User: The target is a signal peptidase from Moraxellaceae, possibly just one domain of it, and the binder is an antibody Fv.

Target sequence: MKNWTIGLACLMSCAMTHAADIAGIWRTIDDRTGFSKALVEIKKQPDGSYTGTIIKIIPRPNYAPKELCQRCPAPYTDKPILGMTVLWGLKPDPNRSNHYTGAQVLDPLSGKLYKGKAKVNADNRQLSMRGYVGISALGRSQIWVREH

Starting design: VH: QVQLTESGPGLVAPSQSLSITCTVSGFSLDDEAYHWVRQPPGKGLEWLVVIMIGNIKQYNSALKSRLSISKDNSKSQVFLKMNSLQTDDTAMYYCARGFNMDYWGQGTTLTVSS VL: DIELTQSPATLSVTPGDSVSLSCRASQSFSDYLHWYQQKSHESPRLLIKYASTLESGIPSRFSGSGSGTDFTLSINSVETEDFGMYFCQQRNPTSFTFGGGTKLEIK

Predicted structure:
Amino acid sequence: MKNWTIGLACLMSCAMTHAADIAGIWRTIDDRTGFSKALVEIKKQPDGSYTGTIIKIIPRPNYAPKELCQRCPAPYTDKPILGMTVLWGLKPDPNRSNHYTGAQVLDPLSGKLYKGKAKVNADNRQLSMRGYVGISALGRSQIWVREH
Amino acid sequence: QVQLTESGPGLVAPSQSLSITCTVSGFSLDDEAYHWVRQPPGKGLEWLVVIMIGNIKQYNSALKSRLSISKDNSKSQVFLKMNSLQTDDTAMYYCARGFNMDYWGQGTTLTVSS
Amino acid sequence: DIELTQSPATLSVTPGDSVSLSCRASQSFSDYLHWYQQKSHESPRLLIKYASTLESGIPSRFSGSGSGTDFTLSINSVETEDFGMYFCQQRNPTSFTFGGGTKLEIK
Repeated sequence: MKNWTIGLACLMSCAMTHAADIAGIWRTIDDRTGFSKALVEIKKQPDGSYTGTIIKIIPRPNYAPKELCQRCPAPYTDKPILGMTVLWGLKPDPNRSNHYTGAQVLDPLSGKLYKGKAKVNADNRQLSMRGYVGISALGRSQIWVREH
Repeated sequence: QVQLTESGPGLVAPSQSLSITCTVSGFSLDDEAYHWVRQPPGKGLEWLVVIMIGNIKQYNSALKSRLSISKDNSKSQVFLKMNSLQTDDTAMYYCARGFNMDYWGQGTTLTVSS
Repeated sequence: DIELTQSPATLSVTPGDSVSLSCRASQSFSDYLHWYQQKSHESPRLLIKYASTLESGIPSRFSGSGSGTDFTLSINSVETEDFGMYFCQQRNPTSFTFGGGTKLEIK
């Protein structure tokens, strides 16, 4: 009697999504000086938005970085900057690939809140982070470099 | 005392490739940004490229396809490579340090001629 | 890319005069505008950073002002060593751009 075995061929094509997932650890490059000031961990939230948390403060010669959010509004007033979530609500732009929009950004040195948007480069190693109030053209941009 | 010294071939034929070296004394390369800027005879300054910490590179968009920048930290050197040279690439070539270009070398002249 | 327009192209003055050099950007990118001096046969030298901050070692007769798209370099009582070329430069997130320059020359 002929037996045939249906081989369970796993040819479910795992499309390796190279969607630019910006989750990970990023080194900030200060847009005024070109020096690195912090490592920020970007995490994807259950709702598909992203947060950014300061996980390291990088000292420089002749610069003593501040440790507390002294100028910050409630509930951040006088909280440690290390471990603070300073970026939230960042989400993919549905109209432009590799773009992210809709974020709030806290500057822990000034205590000011900004709107935020970002663009990741094709190899997912550079992130252009832009913070602004009102008109985006008057804002500031930093390049963040993927640490790992 | 920061010093920047450019060196290059001086004279190159059209269509050839160029390598110009900036030698930096007094500081580690890893802590700073380094630019290349050129100035054709009797003309203004034209920014070419920067290399920053983390090997981030930004290019003059009109020239990007012909330019590359690299560095060797052990030699304290920054390199400019430029392909497909034409006579209008004749200029003084400067290296400069920092985002605000607060230190400049003396420059090196490149002449592109048959 | 930003375009920077410097005016006038040439400014002829007598030592002791006070002058202003204009730099206009095609779009605004914060105060990331810097001014450089280049004397004959010399490399450029940073004068003013961030629109208005005087670089260390630069005489106080130099000052910078402006915001948005309109920036000014002022020289109060020009001295003979001040003659030469003046360039503005602005950074945007992806590039750096120089203006065409203003020549300051003796009248």

How does this design sit on the target?

Expert: It has no reliably predicted placement, so its contacts are uncertain. All structures and outcomes here come from computation, not experiment. H: and L: mark the binder's heavy and light chains, each numbered sequentially rather than by an antibody scheme. The starting design is the first running best, and each mutant is made from the running best and compared with it.

User: True or false: L:Y50R strengthens binding to the target.

Expert: False; predicted binding gets weaker. The edit replaces an aromatic ring in CDR-L2 with a flexible, positively charged side chain. Neither version settles into a dependable pose, so no contact explains the decline. L:Y50 stays.

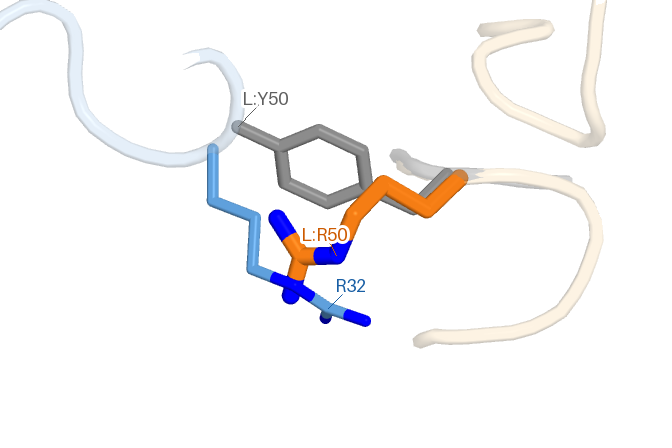
L:Y50R near target R32, with the old binder laid onto the new pose, the old side chain in gray, the new in orange and target residues in blue. In every panel, a dashed line is a polar contact in that particular model; the text follows the consensus of the predictions, so the two can differ.

User: True or false: with H:F99S, the binder no longer binds the target as well as the running best.

Expert: True, it is predicted to bind less well. A large hydrophobic ring in CDR-H3 becomes a small polar group, but the placement is uncertain both before and after. H:F99 stays.

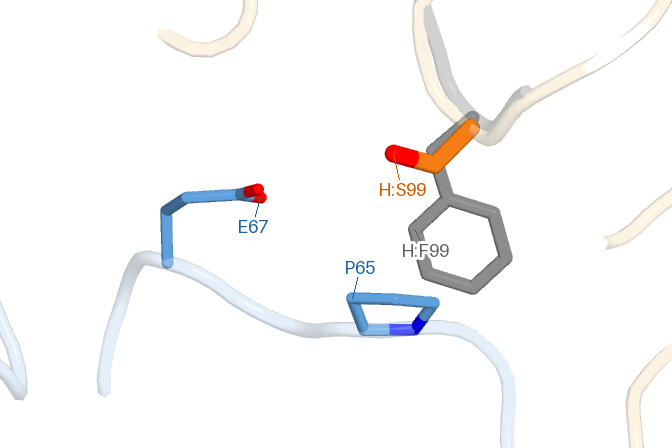
H:F99S with target P65 and E67, the old binder laid onto the new pose.

User: Is H:I56N harmful or helpful to the complex?

Expert: Harmful, by prediction. This CDR-H2 edit trades a branched hydrocarbon for a polar amide. With no trustworthy pose for either, the cause is unclear, and the mutant is dropped.

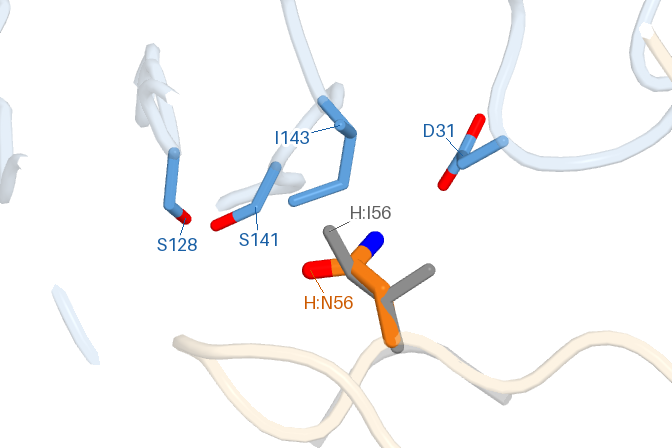
H:I56N with target D31, S128, S141 and I143, the old binder laid onto the new pose.

User: How does L:S30P change affinity for the target?

Expert: It probably lowers it, according to the prediction. Proline removes a backbone NH and restricts the shape of CDR-L1, though the pose remains too uncertain to say whether that is the cause. The starting design is still the running best.

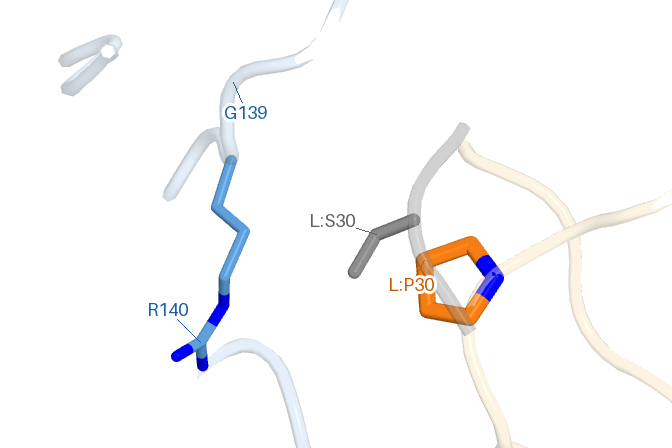
L:S30P with target G139 and R140.

User: Is H:E32W expected to increase affinity?

Expert: Yes, an increase is expected. With glutamate at this CDR-H1 position there is no clear placement. With tryptophan there is one, and the new ring rests against F35 in a target loop. An aromatic face likely suits that phenylalanine better than a charged carboxylate does. H:E32W becomes the running best.

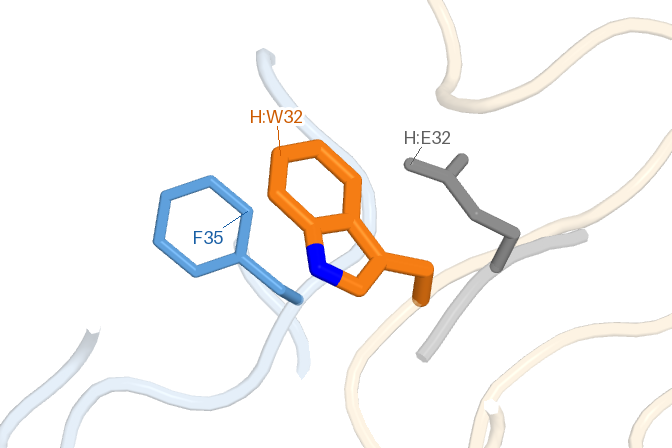
H:E32W with target F35.

User: We are deciding which designs to keep, so should the H:F99Y mutant bind worse than the running best?

Expert: Yes, far worse in the prediction. H:F99 lies against target D31, T33 and G34, in the same loop as F35. Tyrosine adds only a hydroxyl, yet the complex loses its defined pose. The ring may fit too snugly to admit an extra polar atom. Phenylalanine stays.

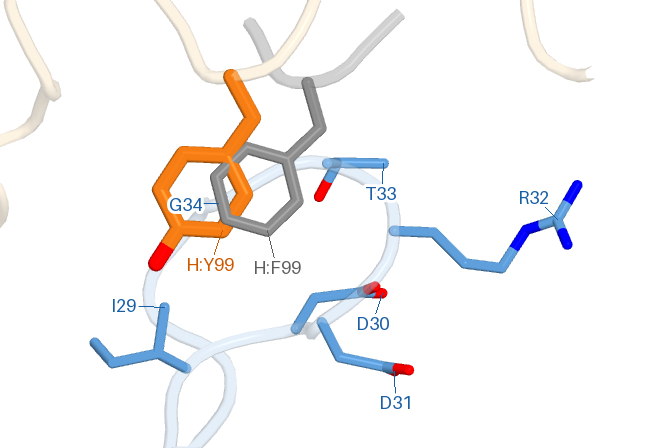
H:F99Y with target I29, D30, D31, R32, T33 and G34.

User: True or false: H:W32I strengthens binding.

Expert: False; the modelled binding weakens. Isoleucine still meets target F35, and there are even new contacts, from H:F27 to target F35 and from H:F99 to target I29. The contacts alone therefore don't explain the decline, although tryptophan's broad face may cover F35 better. H:W32 is retained.

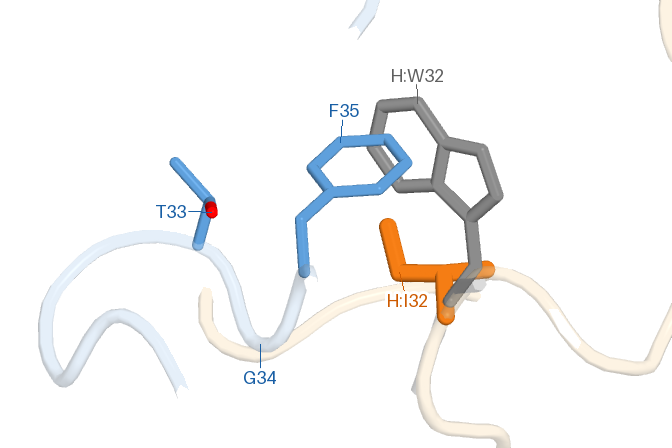
H:W32I with target T33, G34 and F35.

User: True or false: with L:Y32F, the binder no longer binds as well as the running best.

Expert: True, it is predicted to bind much less well. L:Y32, in CDR-L1, hydrogen-bonds to target D31 and R140 while leaning against target D31 and R32. Phenylalanine keeps the ring but lacks the hydroxyl, and no reliable pose remains. This suggests that the hydroxyl helps anchor the binder between two target loops. Tyrosine stays.

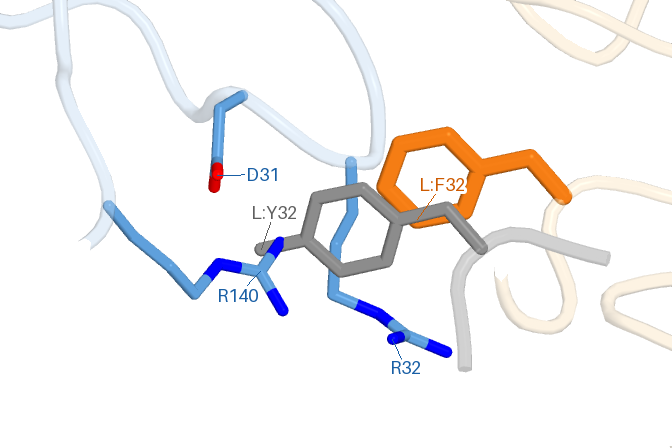
L:Y32F with target D31, R32 and R140.

User: Is H:G54F harmful or helpful to the complex?

Expert: Helpful, the prediction says. Glycine at this CDR-H2 position only grazes target V145, whereas phenylalanine reaches target R27, I29 and V145. It plausibly covers a nonpolar patch that glycine leaves exposed. Elsewhere, H:D31 gains contact with target F35 and L:P93 with target S141, while H:I53 loses touch with F35. The running best is now H:E32W/G54F.

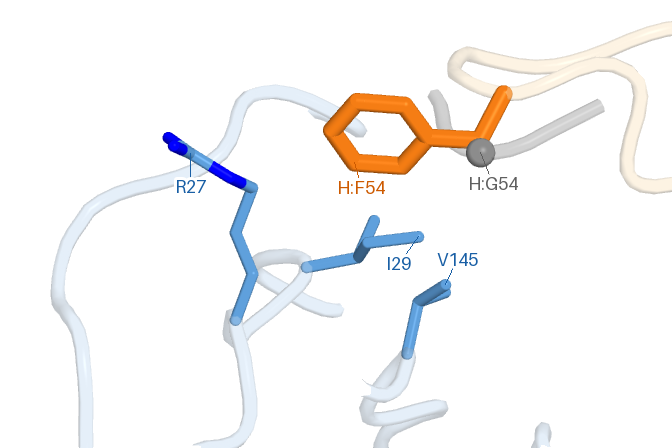
H:G54F with target R27, I29 and V145.

User: How does L:Y32S change affinity?

Expert: It probably lowers the predicted affinity. Tyrosine's hydrogen bonds to target D31 and R140 disappear, as does its packing with target D31 and R32, and serine holds no lasting contact. H:I56 also parts from target V145. Serine has a hydroxyl but is presumably too short to deliver it, so the position seems to need both ring and hydroxyl. L:Y32 stays.

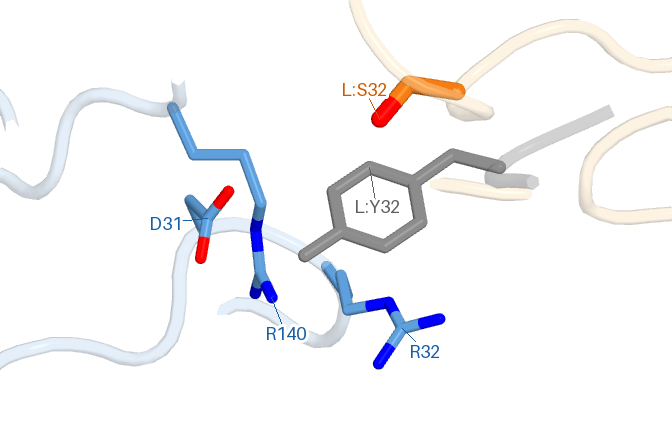
L:Y32S with target D31, R32 and R140.

User: Is H:F99T expected to increase affinity?

Expert: No; a large decrease is expected. Phenylalanine's contacts with target D31, T33 and G34 give way to an unresolved placement. Threonine is small and partly polar, and likely cannot replace a flat ring along that loop. The edit is discarded.

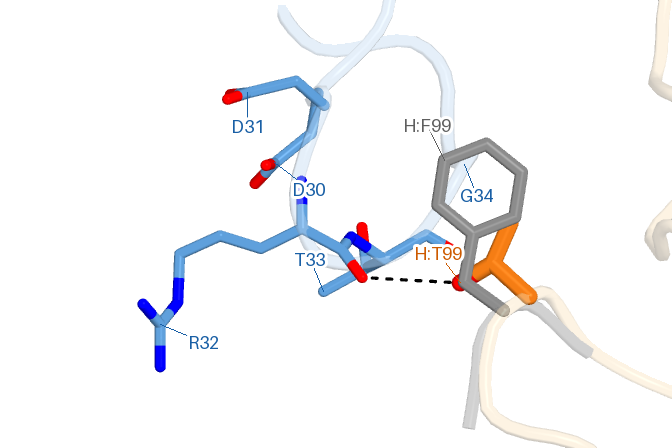
H:F99T with target D30, D31, R32, T33 and G34.

User: Should the H:I56V mutant bind worse than the running best?

Expert: No, it is predicted to bind far better. Isoleucine touches target I143 and V145; valine, one carbon smaller, touches target I29 and I143. H:D31 loses its contact with target F35. The smaller side chain may let CDR-H2 settle more comfortably on the hydrophobic patch, although the contact shift hardly accounts for so large a gain. H:E32W/G54F/I56V is the new running best.

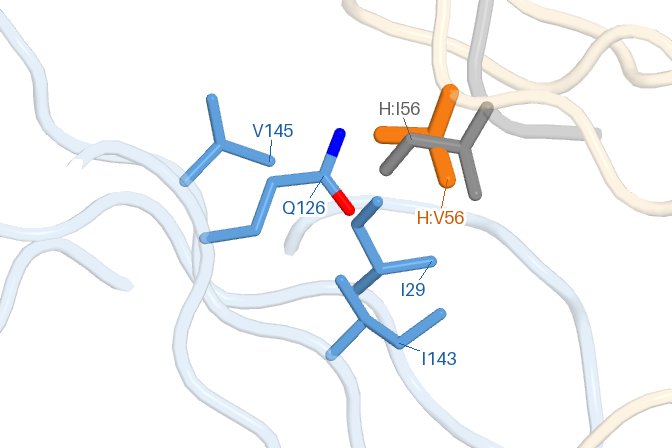
H:I56V with target I29, Q126, I143 and V145.

User: True or false: H:G98N strengthens binding.

Expert: False; predicted binding is essentially unchanged. Glycine at this CDR-H3 position has no consistent contact, and asparagine merely brushes target T33 and F35. There seems to be room for the amide but little for it to do. The edit is not carried forward.

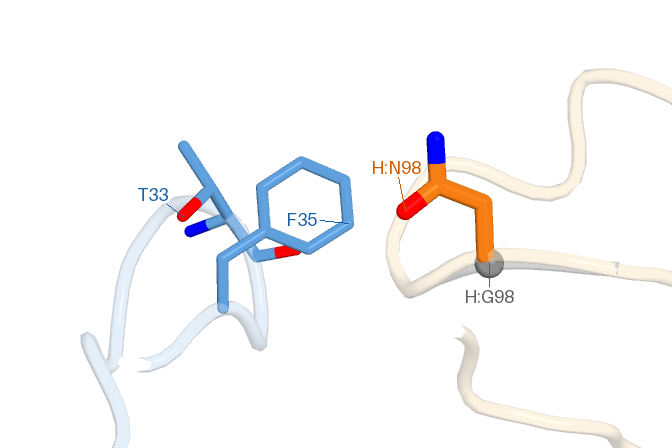
H:G98N with target T33 and F35.

User: True or false: with L:P93E, the binder no longer binds as well as the running best.

Expert: False; it is predicted to bind about as well. In CDR-L3, glutamate keeps proline's contact with target S141 and adds a salt bridge to target R130. L:R91 also gains a hydrogen bond to the backbone of target D31. The cost of pulling polar groups from water, or of losing proline's rigidity, may cancel these gains. The running best keeps L:P93.

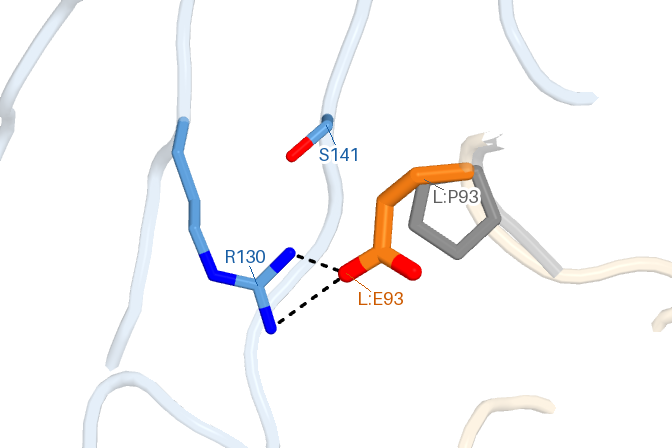
L:P93E with target R130 and S141.

User: Is H:F99G harmful or helpful to the complex?

Expert: Very harmful, as computed. Glycine removes the side chain that lies along target D31, T33 and G34, and the binder no longer finds a convincing position. Together with the serine, threonine and tyrosine mutants, this suggests a need for a nonpolar ring of closely matched size. H:F99 stays.

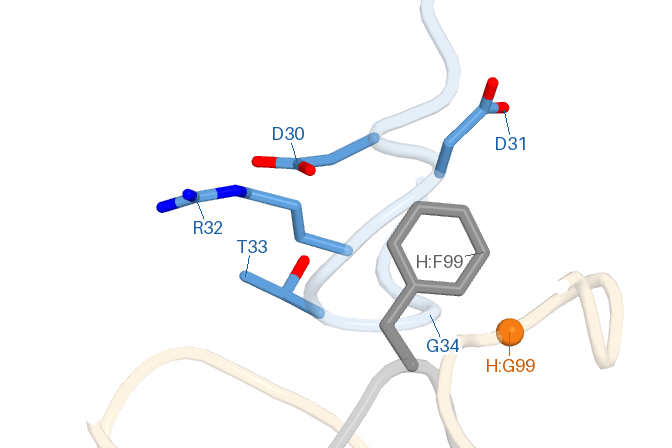
H:F99G with target D30, D31, R32, T33 and G34.

User: How does H:F54W change affinity?

Expert: It probably lowers it sharply, going by the prediction. In the running best, H:F54 nestles against target R27, I29, S36 and V145. With tryptophan, the pose becomes uncertain. Since phenylalanine does better than both glycine and tryptophan, the space likely accommodates a single ring but not the bulkier indole. The edit is rejected.

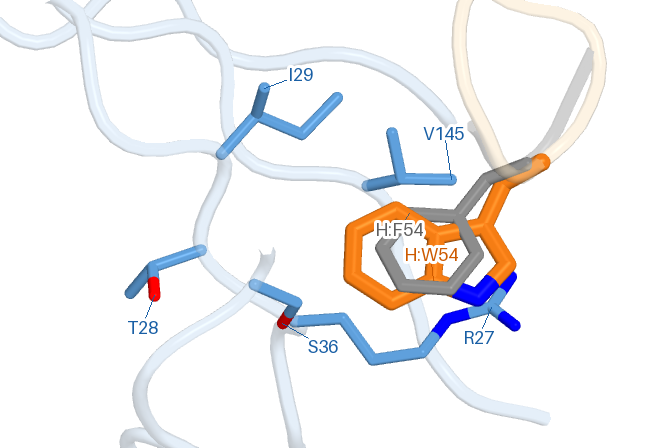
H:F54W with target R27, T28, I29, S36 and V145, the mutant laid onto the earlier design's pose.

User: Which design is best overall?

Expert: H:E32W/G54F/I56V, with the light chain unchanged. It is predicted to bind far better than the starting design, and its modelled interface is confident.

Final design: VH: QVQLTESGPGLVAPSQSLSITCTVSGFSLDDWAYHWVRQPPGKGLEWLVVIMIFNVKQYNSALKSRLSISKDNSKSQVFLKMNSLQTDDTAMYYCARGFNMDYWGQGTTLTVSS VL: DIELTQSPATLSVTPGDSVSLSCRASQSFSDYLHWYQQKSHESPRLLIKYASTLESGIPSRFSGSGSGTDFTLSINSVETEDFGMYFCQQRNPTSFTFGGGTKLEIK

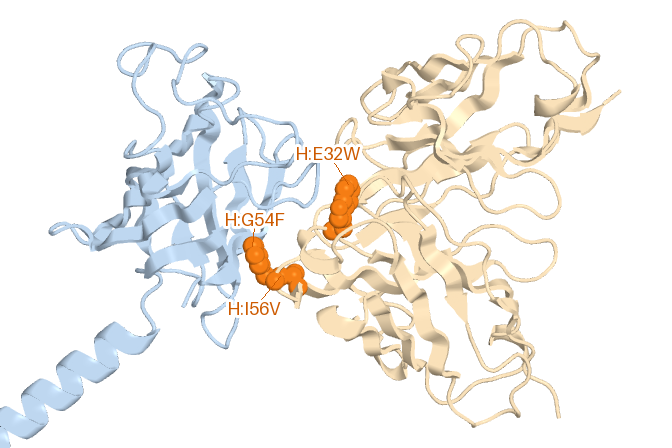
The whole final complex, with the target in pale blue, the binder in pale orange and side chains that differ from the start as orange spheres.

User: What does this target want from a binder?

Expert: The predictions favor close-fitting hydrophobic side chains around the target loop from I29 to S36 and the neighboring strands. H:W32 supplies a broad aromatic face for target F35, and H:F99 an unsubstituted ring for target D31, T33 and G34. CDR-H2 gathers around target I29, with a single ring at H:F54 also reaching target R27, S36 and V145, and a compact branched side chain at H:V56 reaching target I143. H:M52 and H:I53 also meet target I29, the latter touching F35 and S36 too, though neither is varied here.

The light chain supplies the polar anchors. L:Y32 appears to need its full tyrosine to hydrogen-bond with target D31 and R140. L:D31 forms a salt bridge with target R32, while L:Y50 lies against that arginine and hydrogen-bonds to its backbone. L:P93 rests on target S141.

The predictions disfavor shrinking H:W32 to isoleucine, enlarging H:F54 to tryptophan, making H:F99 smaller or more polar, and removing the ring or hydroxyl of L:Y32. L:Y50R, L:S30P and H:I56N also fare worse, though only the poorly placed starting design tests them. Extra polar contacts from H:G98N or L:P93E bring no predicted gain, so the priority is matching side-chain size to the hydrophobic surface while preserving the existing polar anchors.